# Minibinder design review: dCTP deaminase

The target is a bacterial dCTP deaminase.

Target sequence: MSMLTKAEILDLIQANRLTFTPALDEFQLQAHAIDLRLGSTFLIARRWTFNQQGRIALRSDEVENGIAHFDTIELEAGQVFDLLPGESVLVSTLEVIGMPDDLVGQMFPRSSVNRRGLAVELSGIIDAGYEGNLIIPVRNNDISSVVRLYPGERFCQITLTRLAAPADVRRSRYHRRDIATGVQPEQNADEVQLVRAGKLAELKQRYGVATRKDTP

Starting minibinder: SKKAKKKAMKKHKKKFSKIFEKLAKAAGEDVEEVLSLLENIGTNLPFIIYLFGQILDHVEDEEEREELGEEFEELVDEVEEEAAELEKQ

Predicted structure:
């Protein structure tokens, strides 16, 4: 299992095994990594309305139904997103990535220091077979300064590693979804209920990985 | 539609500037800076709503916060009604 170099990445792109839409430009390809660009779609958690107290959190029953609602801000060409101190937003990559079933990716933020207190709150695994934008929560950790985000700037970096064998591709809850659908709930209701009831021992008894037997 | 909403937004641009000036003063924020943030947003109504909400949270006077919120909601409703009328044309 090895990290792909630029030449191997280019070979996979030319073979249409690894896809980016829109296509990468030469500034995005590094020796063993790909710099992805910031998209123009930004998601704000739908947590407020205009009333006597300003923003109001969504009622807990709406969140507990497993659906978080997001308001979508789509920037026009030339617009920037000014992230106020202490605020958070979900951003997307510009590129829709199509991963083959024999690669896994890792995503790294390009330095938060260059954003003056900007914290990218997640580094993530890009699953084999994943198709979609990368959705990234960011927060402005600065107490007093606005951090300006520019659509199109190189925003995060990914590395690609070849798996020893093709993976059994599973759809993530974000597979081929527009950023506007937001966060989707966990799909295994029994797991969720056992966790929320504090029954991890029971969960592991029911759903344990077959560590001593030949079952997968 | 997106085109109709943009046209309605342009007709209400001065009203948005006026309410954001009031908001900045009520929140103790620099009026010029707040108006500059609004200018960058242009006619992007969801973004305008987001910015308004973020600054509104810093208005300490409860009555003033409520009045600003209601005034803004009415303005948003006016824009959406005008956009709907423009769709019929």
């Amino acid at each position: 299992m090895s990290m792909l170099t630029k030449a191997e990445i280019l070979d996979l792109i030319q073979a249409n095994r690894l896809t980016f839409t829109p296509a990468l430009d030469e500034f995005q390809l590094q020796a063993h990594a790909i710099d992805l660009r910031l998209g123009s779609t930004f998601l704000i958690a739908r947590r407020w309305t205009f009333n006597q107290q300003g923003r109001i959190a969504l009622r807990s029953d709406e969140v507990e139904n497993g659906i978080a609602h997001f308001d979508t801000i789509e920037l026009e060409a030339g617009q920037v997103f000014d992230l106020l101190p202490g605020e958070s937003v979900l951003v997307s990559t510009l590129e829709v990535i199509g991963m083959p079933d024999d690669l896994v990716g890792q995503m790294f933020p390009r330095s938060s220091v260059n954003r003056r207190g900007l914290a990218v709150e997640l580094s993530g695994i890009i699953d084999a077979g994943y198709e979609g934008n990368l959705i990234i929560p960011v927060r402005n950790n600065d107490i007093s300064s606005v951090v300006r985000l520019y659509p199109g700037e190189r925003f995060c970096q990914i590395t690609l590693t070849r798996l020893a064998a093709p993976a059994d591709v599973r759809r993530s809850r974000y597979h081929r979804r527009d950023i506007a659908t937001g966060v989707q709930p966990e799909q295994n209701a029994d797991e969720v209920q056992l966790v929320r009831a504090g029954k991890l021992a029971e969960l592991k008894q029911r759903y344990g990985v077959a560590t001593r037997k030949d079952t997968p | 539609s997106k085109k109709a909403k943009k046209k309605a937004m342009k007709k209400h641009k001065k009203k948005f500037s006026k309410i954001f000036e009031k908001l900045a003063k009520a929140a103790g924020e620099d009026v010029e800076e707040v108006l500059s943030l609004l200018e960058n947003i242009g006619t992007n109504l969801p973004f305008i709503i987001y910015l308004f909400g973020q600054i509104l949270d810093h208005v300490e006077d409860e009555e003033e916060r409520e009045e600003l919120g209601e005034e803004f909601e009415e303005l948003v409703d006016e824009v959406e009604e005008e956009a709907a009328e423009l769709e019929k044309q």

Every structure here is computed, and every statement about binding rests on a prediction of interface quality, not on a measurement.

## Trial 1: N44Q + Q54F + H58Q

The swaps N44Q + Q54F + H58Q rank better than the starting design. The start has no reliable pose, whereas this variant settles onto the target. Binder Q44, in a loop, hydrogen bonds to the backbone of target E74. On helix 3, F54 lies against target L84, P85 and E87, while Q58 makes no lasting contact. An aromatic ring plausibly suits the nonpolar leucine and proline, though this trial cannot divide the credit. The variant becomes the parent.

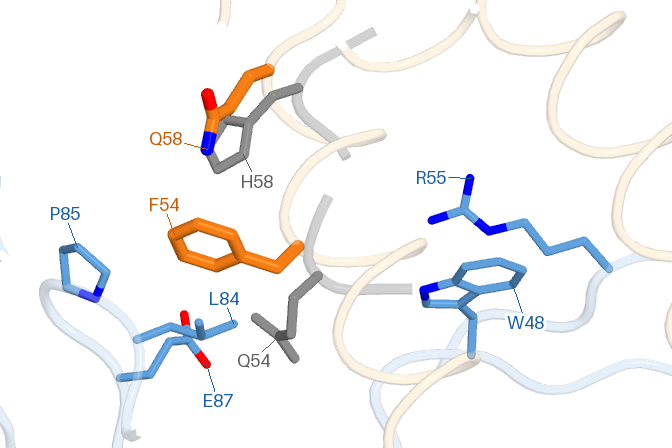
Q54F and H58Q near target R55, L84, P85 and E87, with old side chains in gray, new ones in orange and target residues in blue. Throughout, dashed lines are the polar contacts of just the one model drawn; only those that persist from model to model count as bonds in the text.

## Trial 2: K5M

Predicted affinity increases with K5M, in helix 1. Neither lysine nor methionine holds a contact with the target here. New packing appears elsewhere, with binder K6 against target E76, binder F52 against target F50, and binder E66 against target Q52. Any benefit therefore seems indirect, perhaps through a shift in how the helices sit. M5 is carried forward.

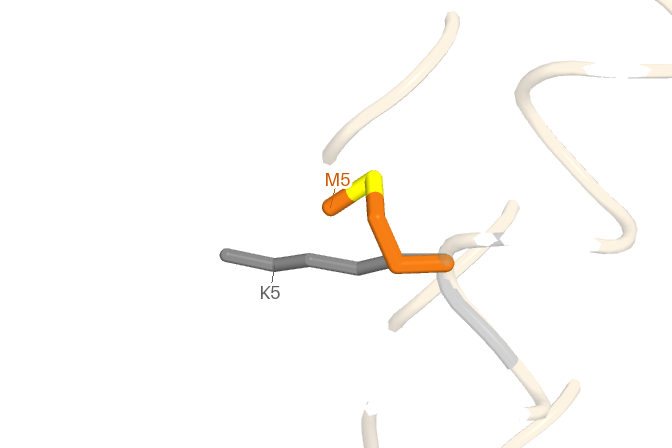
K5M with the two binders superimposed and no target residue close enough to draw.

## Trial 3: E33D + N40S + E81K

Together, E33D + N40S + E81K rank far worse than the parent, and no dependable pose remains. Binder E33 in helix 2 and E81 in helix 4 have no stable target contacts in the parent, but loop residue N40 hydrogen bonds to target D82. A shorter serine may fail to reach that carboxylate, although the other swaps could also contribute. The parent stays.

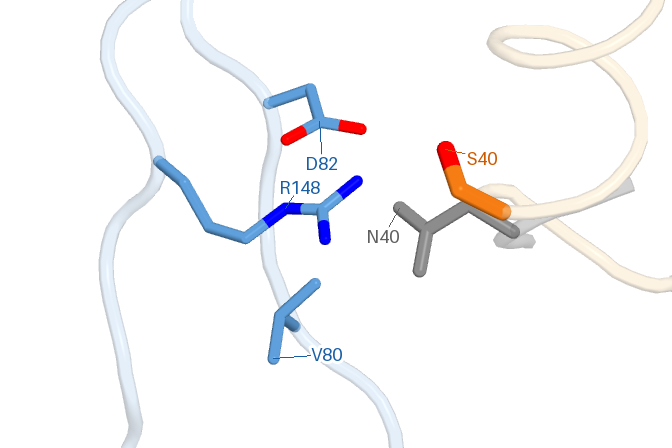
N40S near target V80, D82 and R148, with the two binders superimposed.

## Trial 4: I41E

With I41E in the binder loop, the design is predicted to bind more tightly. The isoleucine rests on target L75, while the glutamate only grazes target Q79. Binder K6 also loses its packing on target E76, and binder Q44 loses a hydrogen bond to target Q79. These contacts do not explain the gain. The E41 variant becomes the parent.

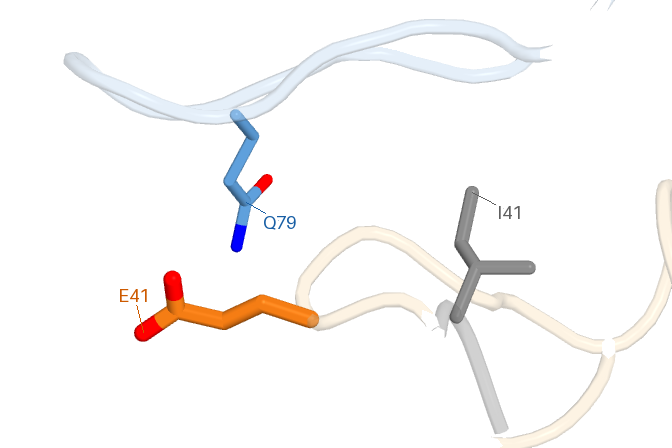
I41E beside target Q79, with the two binders superimposed.

## Trial 5: N40S

On its own, N40S scores below the parent. The loop asparagine's hydrogen bond to target D82 gives way to glancing contact between serine and target D82 and R148. Both side chains can donate a hydrogen bond, so the likely difference is reach: the amide extends far enough to meet the carboxylate, and the hydroxyl does not. N40 is retained.

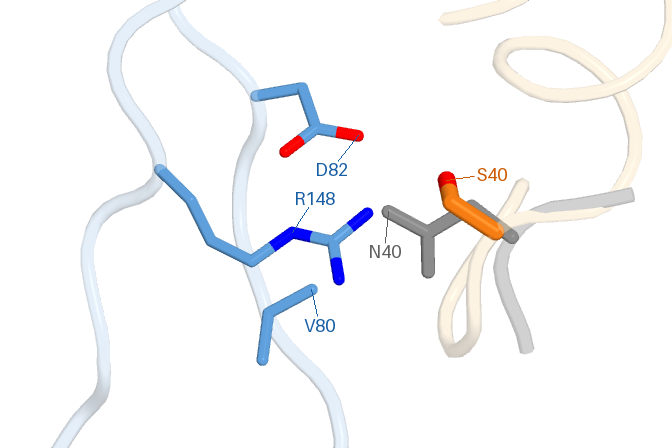
N40S near target V80, D82 and R148.

## Trial 6: E33D + L37S + E41I

The combination E33D + L37S + E41I ranks worse. In helix 2, position 33 stays clear of the target, and serine at 37 trades the leucine's packing on target V146 for a faint touch on target D82. The restored loop isoleucine nestles against target I73, L75 and F81. Elsewhere, binder Y50 gains a hydrogen bond to the backbone of target L84, and binder F47 loses its packing on target D82.

The added nonpolar contact at 41 is not enough to carry the variant. Losing the leucine may matter, but no swap is isolated here, and none is kept.

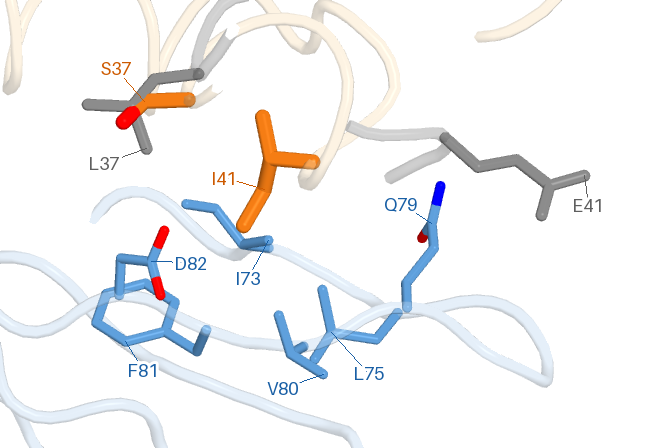
E41I and L37S near target I73, L75, F81 and D82, with the two binders superimposed.

## Trial 7: E73D

Predicted affinity decreases sharply with E73D, in helix 4. Binder E73 packs against target F50 in the parent, and with aspartate the model finds no trustworthy pose. The charge is unchanged, which points to side-chain length or helix stability. Glutamate has an extra methylene to lay against the ring, and it also favors a helix more than aspartate does. The parent keeps E73.

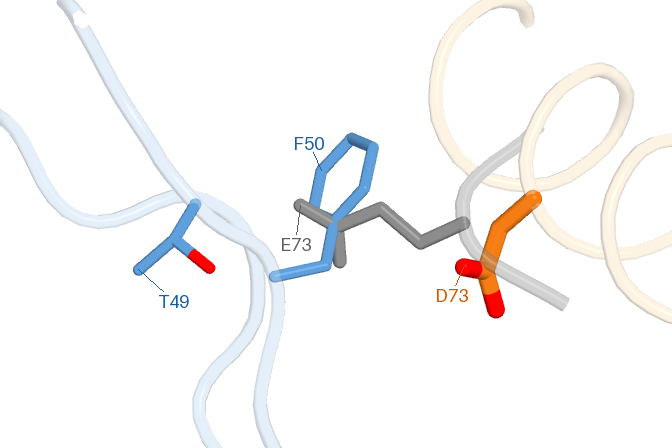
E73D near target T49 and F50.

## Trial 8: E33D + N40S

The pair E33D + N40S scores below the parent. Position 33 in helix 2 again has no lasting contact, and serine in the loop again only brushes target D82 and R148, without the asparagine's hydrogen bond. This resembles N40S alone, so that swap is probably enough to account for the decline. The steeper fall in trial 3 could reflect E81K or the different parent. Neither swap is adopted.

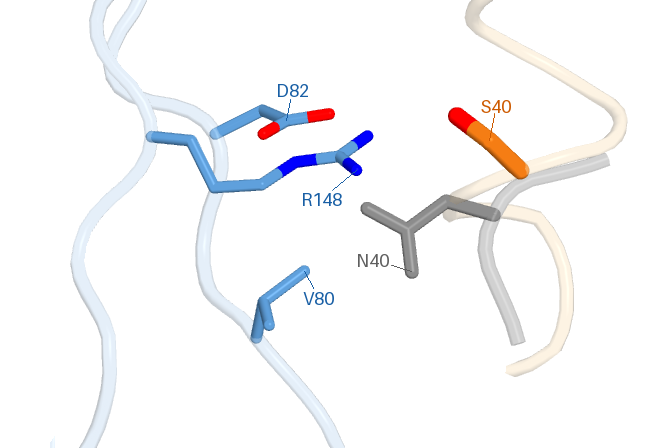
N40S alongside target V80, D82 and R148.

## Trial 9: Q44L

The loop swap Q44L is predicted to bind much more weakly. Glutamine hydrogen bonds to the backbone of target E74, part of a strand, whereas leucine merely skims target I73, L75 and Q79. Binder P46 also comes away from target D71, and binder D57 from target R55. Leucine has no polar group to offer the backbone, and the wider losses suggest that this bond helps position the binder. Q44 stays.

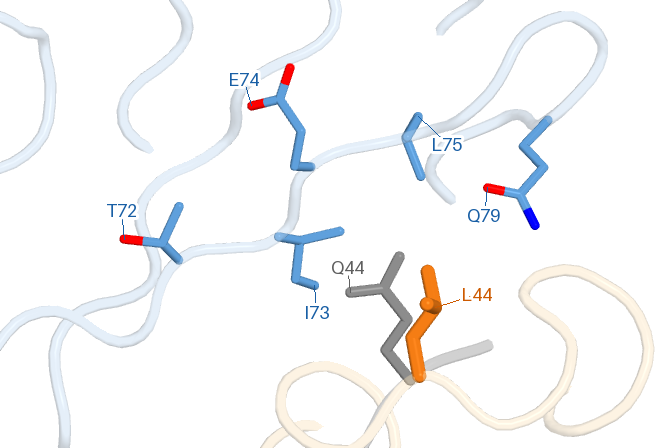
Q44L near target I73, E74, L75 and Q79.

## Trial 10: F54Q

Reverting helix 3 with F54Q ranks far worse. The phenylalanine covers target L84, P85 and E87, and with glutamine the design has no reliable pose. This isolates one swap from trial 1 and shows that the current parent depends on it. A flexible polar amide is probably a poor substitute for a broad nonpolar face on this patch. F54 is retained.

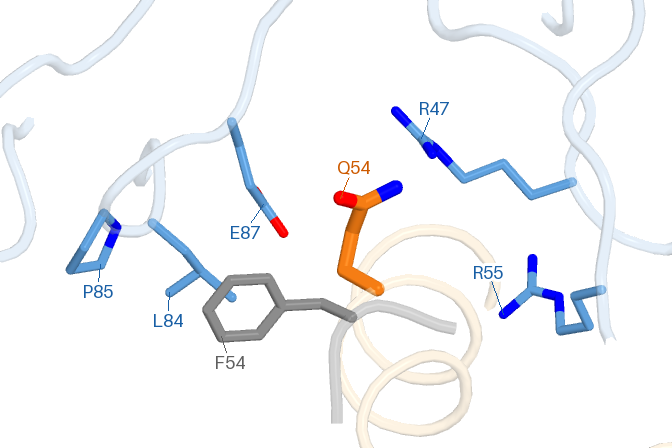
F54Q near target L84, P85 and E87.

## Trial 11: R65L + G69L

In helix 4, R65L + G69L scores above the parent. Position 65 has no persistent target contact before or after, but L69 packs on target F50, which the glycine does not reach. Binder F47 gains packing on target L84. At target R55, binder L56 adds packing and binder E62 a salt bridge, while binder D57 loses its packing. Binder F52 leaves target F50.

Leucine at 69 offers a nonpolar partner for the ring and should also steady the helix relative to glycine. That is an appealing explanation, but neither swap is tested alone. Both enter the new parent.

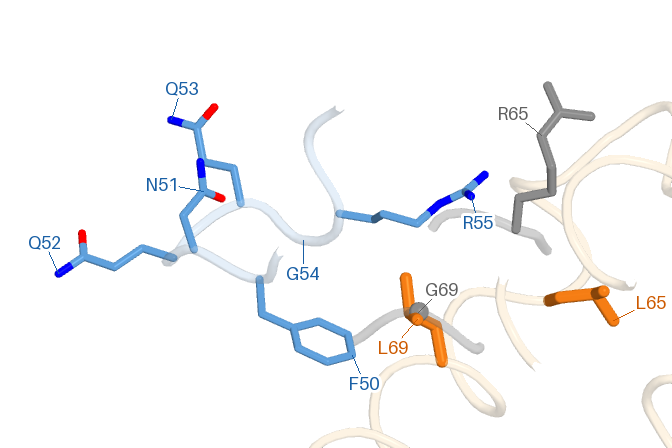
G69L and R65L near target F50, Q52 and R55.

## Trial 12: Q44R + F72I

With Q44R + F72I, predicted affinity drops steeply and the pose becomes uncertain. In the parent, loop residue Q44 bonds to the backbone of target E74, and helix 4 residue F72 packs on target F50. Arginine can donate hydrogen bonds but is longer and charged, and isoleucine lacks a flat aromatic face. Either change could be responsible, and the parent is unchanged.

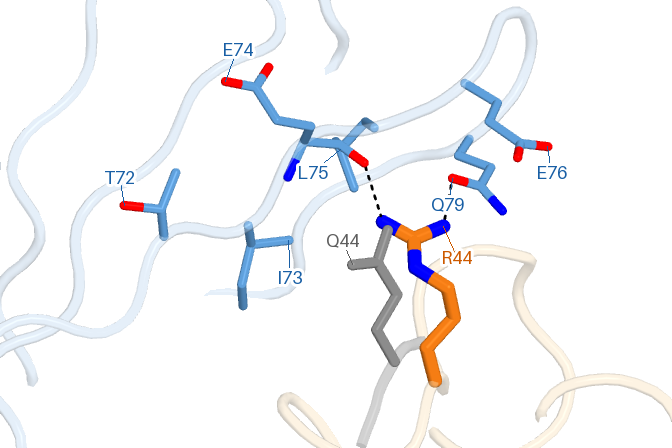
Q44R near target I73, E74, L75 and E76.

## Trial 13: Q44L + F54Q + F72H

The variant Q44L + F54Q + F72H ranks far below the parent, with no credible pose. It alters the loop's bond to target E74, helix 3's packing on target L84, P85 and E87, and helix 4's packing on target F50. Q44L and F54Q each cause a large decline alone in the previous parent, so this result says little about histidine at 72. All are discarded.

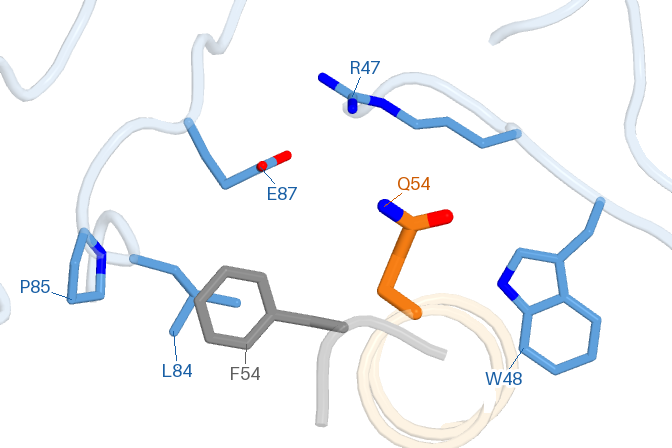
F54Q near target W48, L84, P85 and E87, with the two binders superimposed.

## Trial 14: E41I

Tested alone, E41I is predicted to bind far more weakly. In this parent, the backbone of loop residue E41 hydrogen bonds to target Q79, while isoleucine holds no contact. Binder K2 and N40 lose their bonds to the backbones of target E74 and V80, respectively, and binder L56 leaves target R55.

Isoleucine has the same backbone groups, so the side chain presumably acts through loop shape or placement. The result agrees with trial 4 in favoring glutamate, which stays.

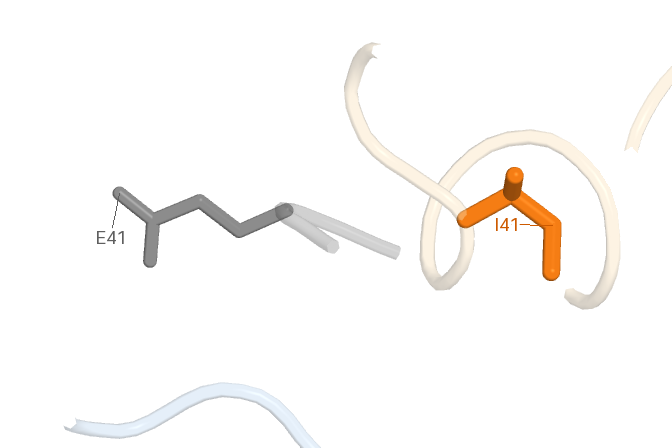
E41I with the two binders superimposed and no target residue near enough to draw.

## Trial 15: F54M

The helix 3 swap F54M scores far below the parent. Methionine still packs on target L84 and E87 but misses P85, and binder L56 and E62 both lose their hold on target R55. Taken with F54Q, this suggests that nonpolar character alone is insufficient. The rigid ring, which can lie against proline, seems to seat this part of the binder. The parent keeps F54.

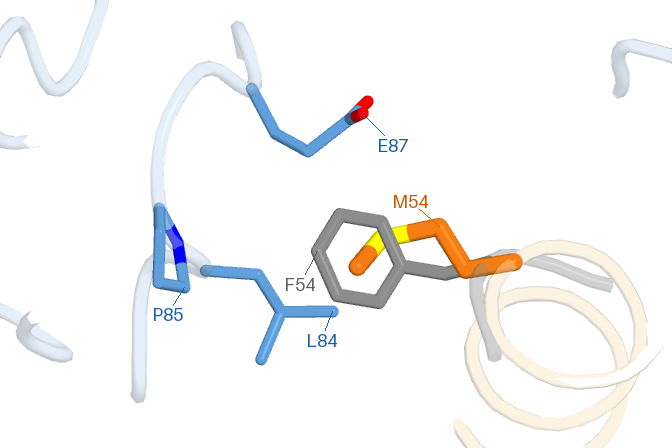
F54M near target L84, P85 and E87.

## Trial 16: L37W + L51E + F72Y

Combining L37W + L51E + F72Y ranks much worse and leaves no well-defined pose. In the parent, L37 of helix 2 packs on target D82 and V146, L51 of helix 3 on target L84, and F72 of helix 4 on target F50. Tryptophan may be too bulky, glutamate puts a charge against a nonpolar residue, and tyrosine adds a hydroxyl to accommodate. The effects cannot be separated, and no swap is kept.

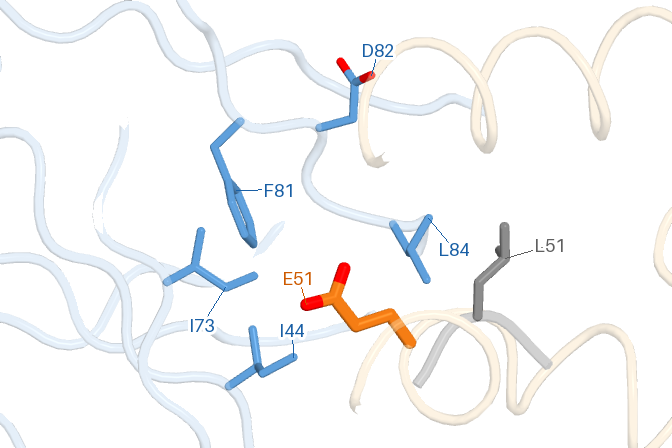
L51E near target I44, F81, D82 and L84, with the two binders superimposed.

## Trial 17: L37F + L56F + E73Y

Predicted affinity falls a long way with L37F + L56F + E73Y. Each new ring keeps its predecessor's partners: F37 in helix 2 packs on target D82 and V146 and adds L84, F56 in helix 3 meets target R55, and Y73 in helix 4 meets target F50. However, binder N40 loses its bond to the backbone of target V80, and binder F47 separates from target F81 and L84. The extra bulk may displace the center of the interface, though no single swap can be blamed. The parent stands.

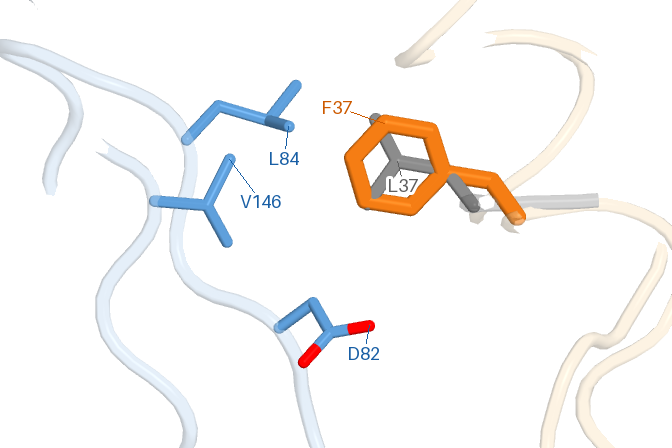
L37F near target D82, L84 and V146.

## Trial 18: F47Y

In helix 3, F47Y ranks about level with the parent. Tyrosine preserves the packing on target I73, F81 and D82, gives up target L84, and adds a hydrogen bond to the D82 backbone. The gain and loss may offset each other, particularly as a hydroxyl must shed water to form such a bond. With no clear advantage for tyrosine, F47 remains.

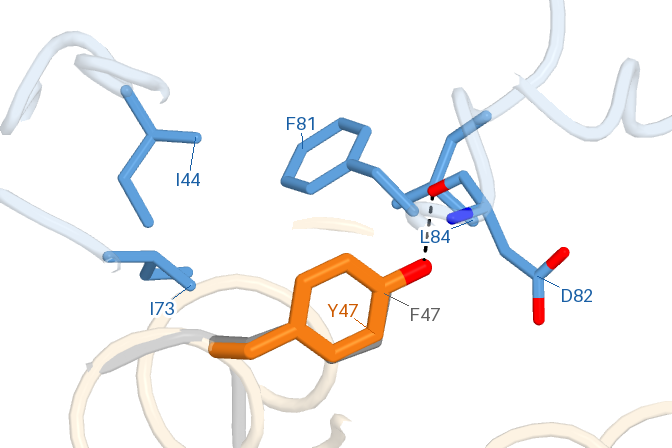
F47Y near target I73, F81, D82 and L84.

## The final design

The best design comes from trial 11 and carries K5M + I41E + N44Q + Q54F + H58Q + R65L + G69L. It ranks far better than the start, and its interface is predicted with confidence.

Final sequence: SKKAMKKAMKKHKKKFSKIFEKLAKAAGEDVEEVLSLLENEGTQLPFIIYLFGFILDQVEDEEELEELLEEFEELVDEVEEEAAELEKQ

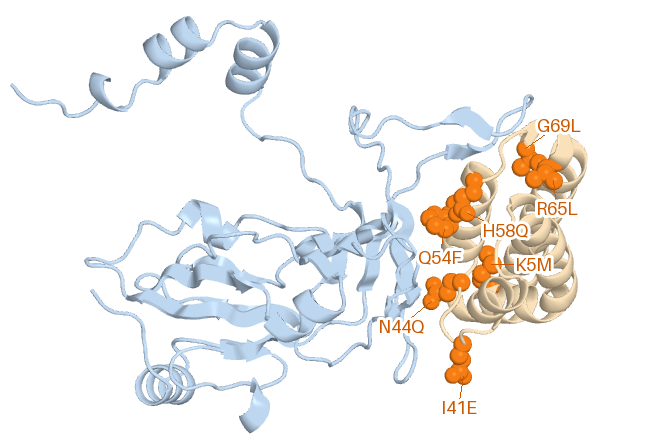
The final complex, with the target in pale blue, the binder in pale orange and side chains that differ from the start as orange spheres.

## What the predictions favor for this target

The predictions favor nonpolar packing from helix 3 around target L84. Binder F54 covers L84, P85 and E87, and neither glutamine nor methionine replaces it. Binder 47 accepts phenylalanine or tyrosine against target I73 and F81. Binder L51 and Y50 also pack on L84, with Y50 hydrogen bonding to target E87, though neither is tested alone.

In the binder loop, polar side chains with the right reach are favored: N40 for target D82 and the V80 backbone, and Q44 for the target E74 backbone. Glutamate outranks isoleucine at binder 41, probably for indirect reasons.

Target F50 is met by binder L69, F72 and E73, where glutamate is strongly preferred to aspartate. Target R55 takes packing from binder L56 and salt bridges from D57 and E62. Binder L37 rests on target D82 and V146, while K2 and K6 engage target E74 and E76, respectively. Apart from E73, these roles rest on modelled contacts and combined swaps.

The predictions argue against shortening binder N40 or E73, putting aliphatic side chains at 41 or 44, and removing the ring at 54. They also caution against enlarging several contact residues at once, since added local packing can come with losses elsewhere in the interface.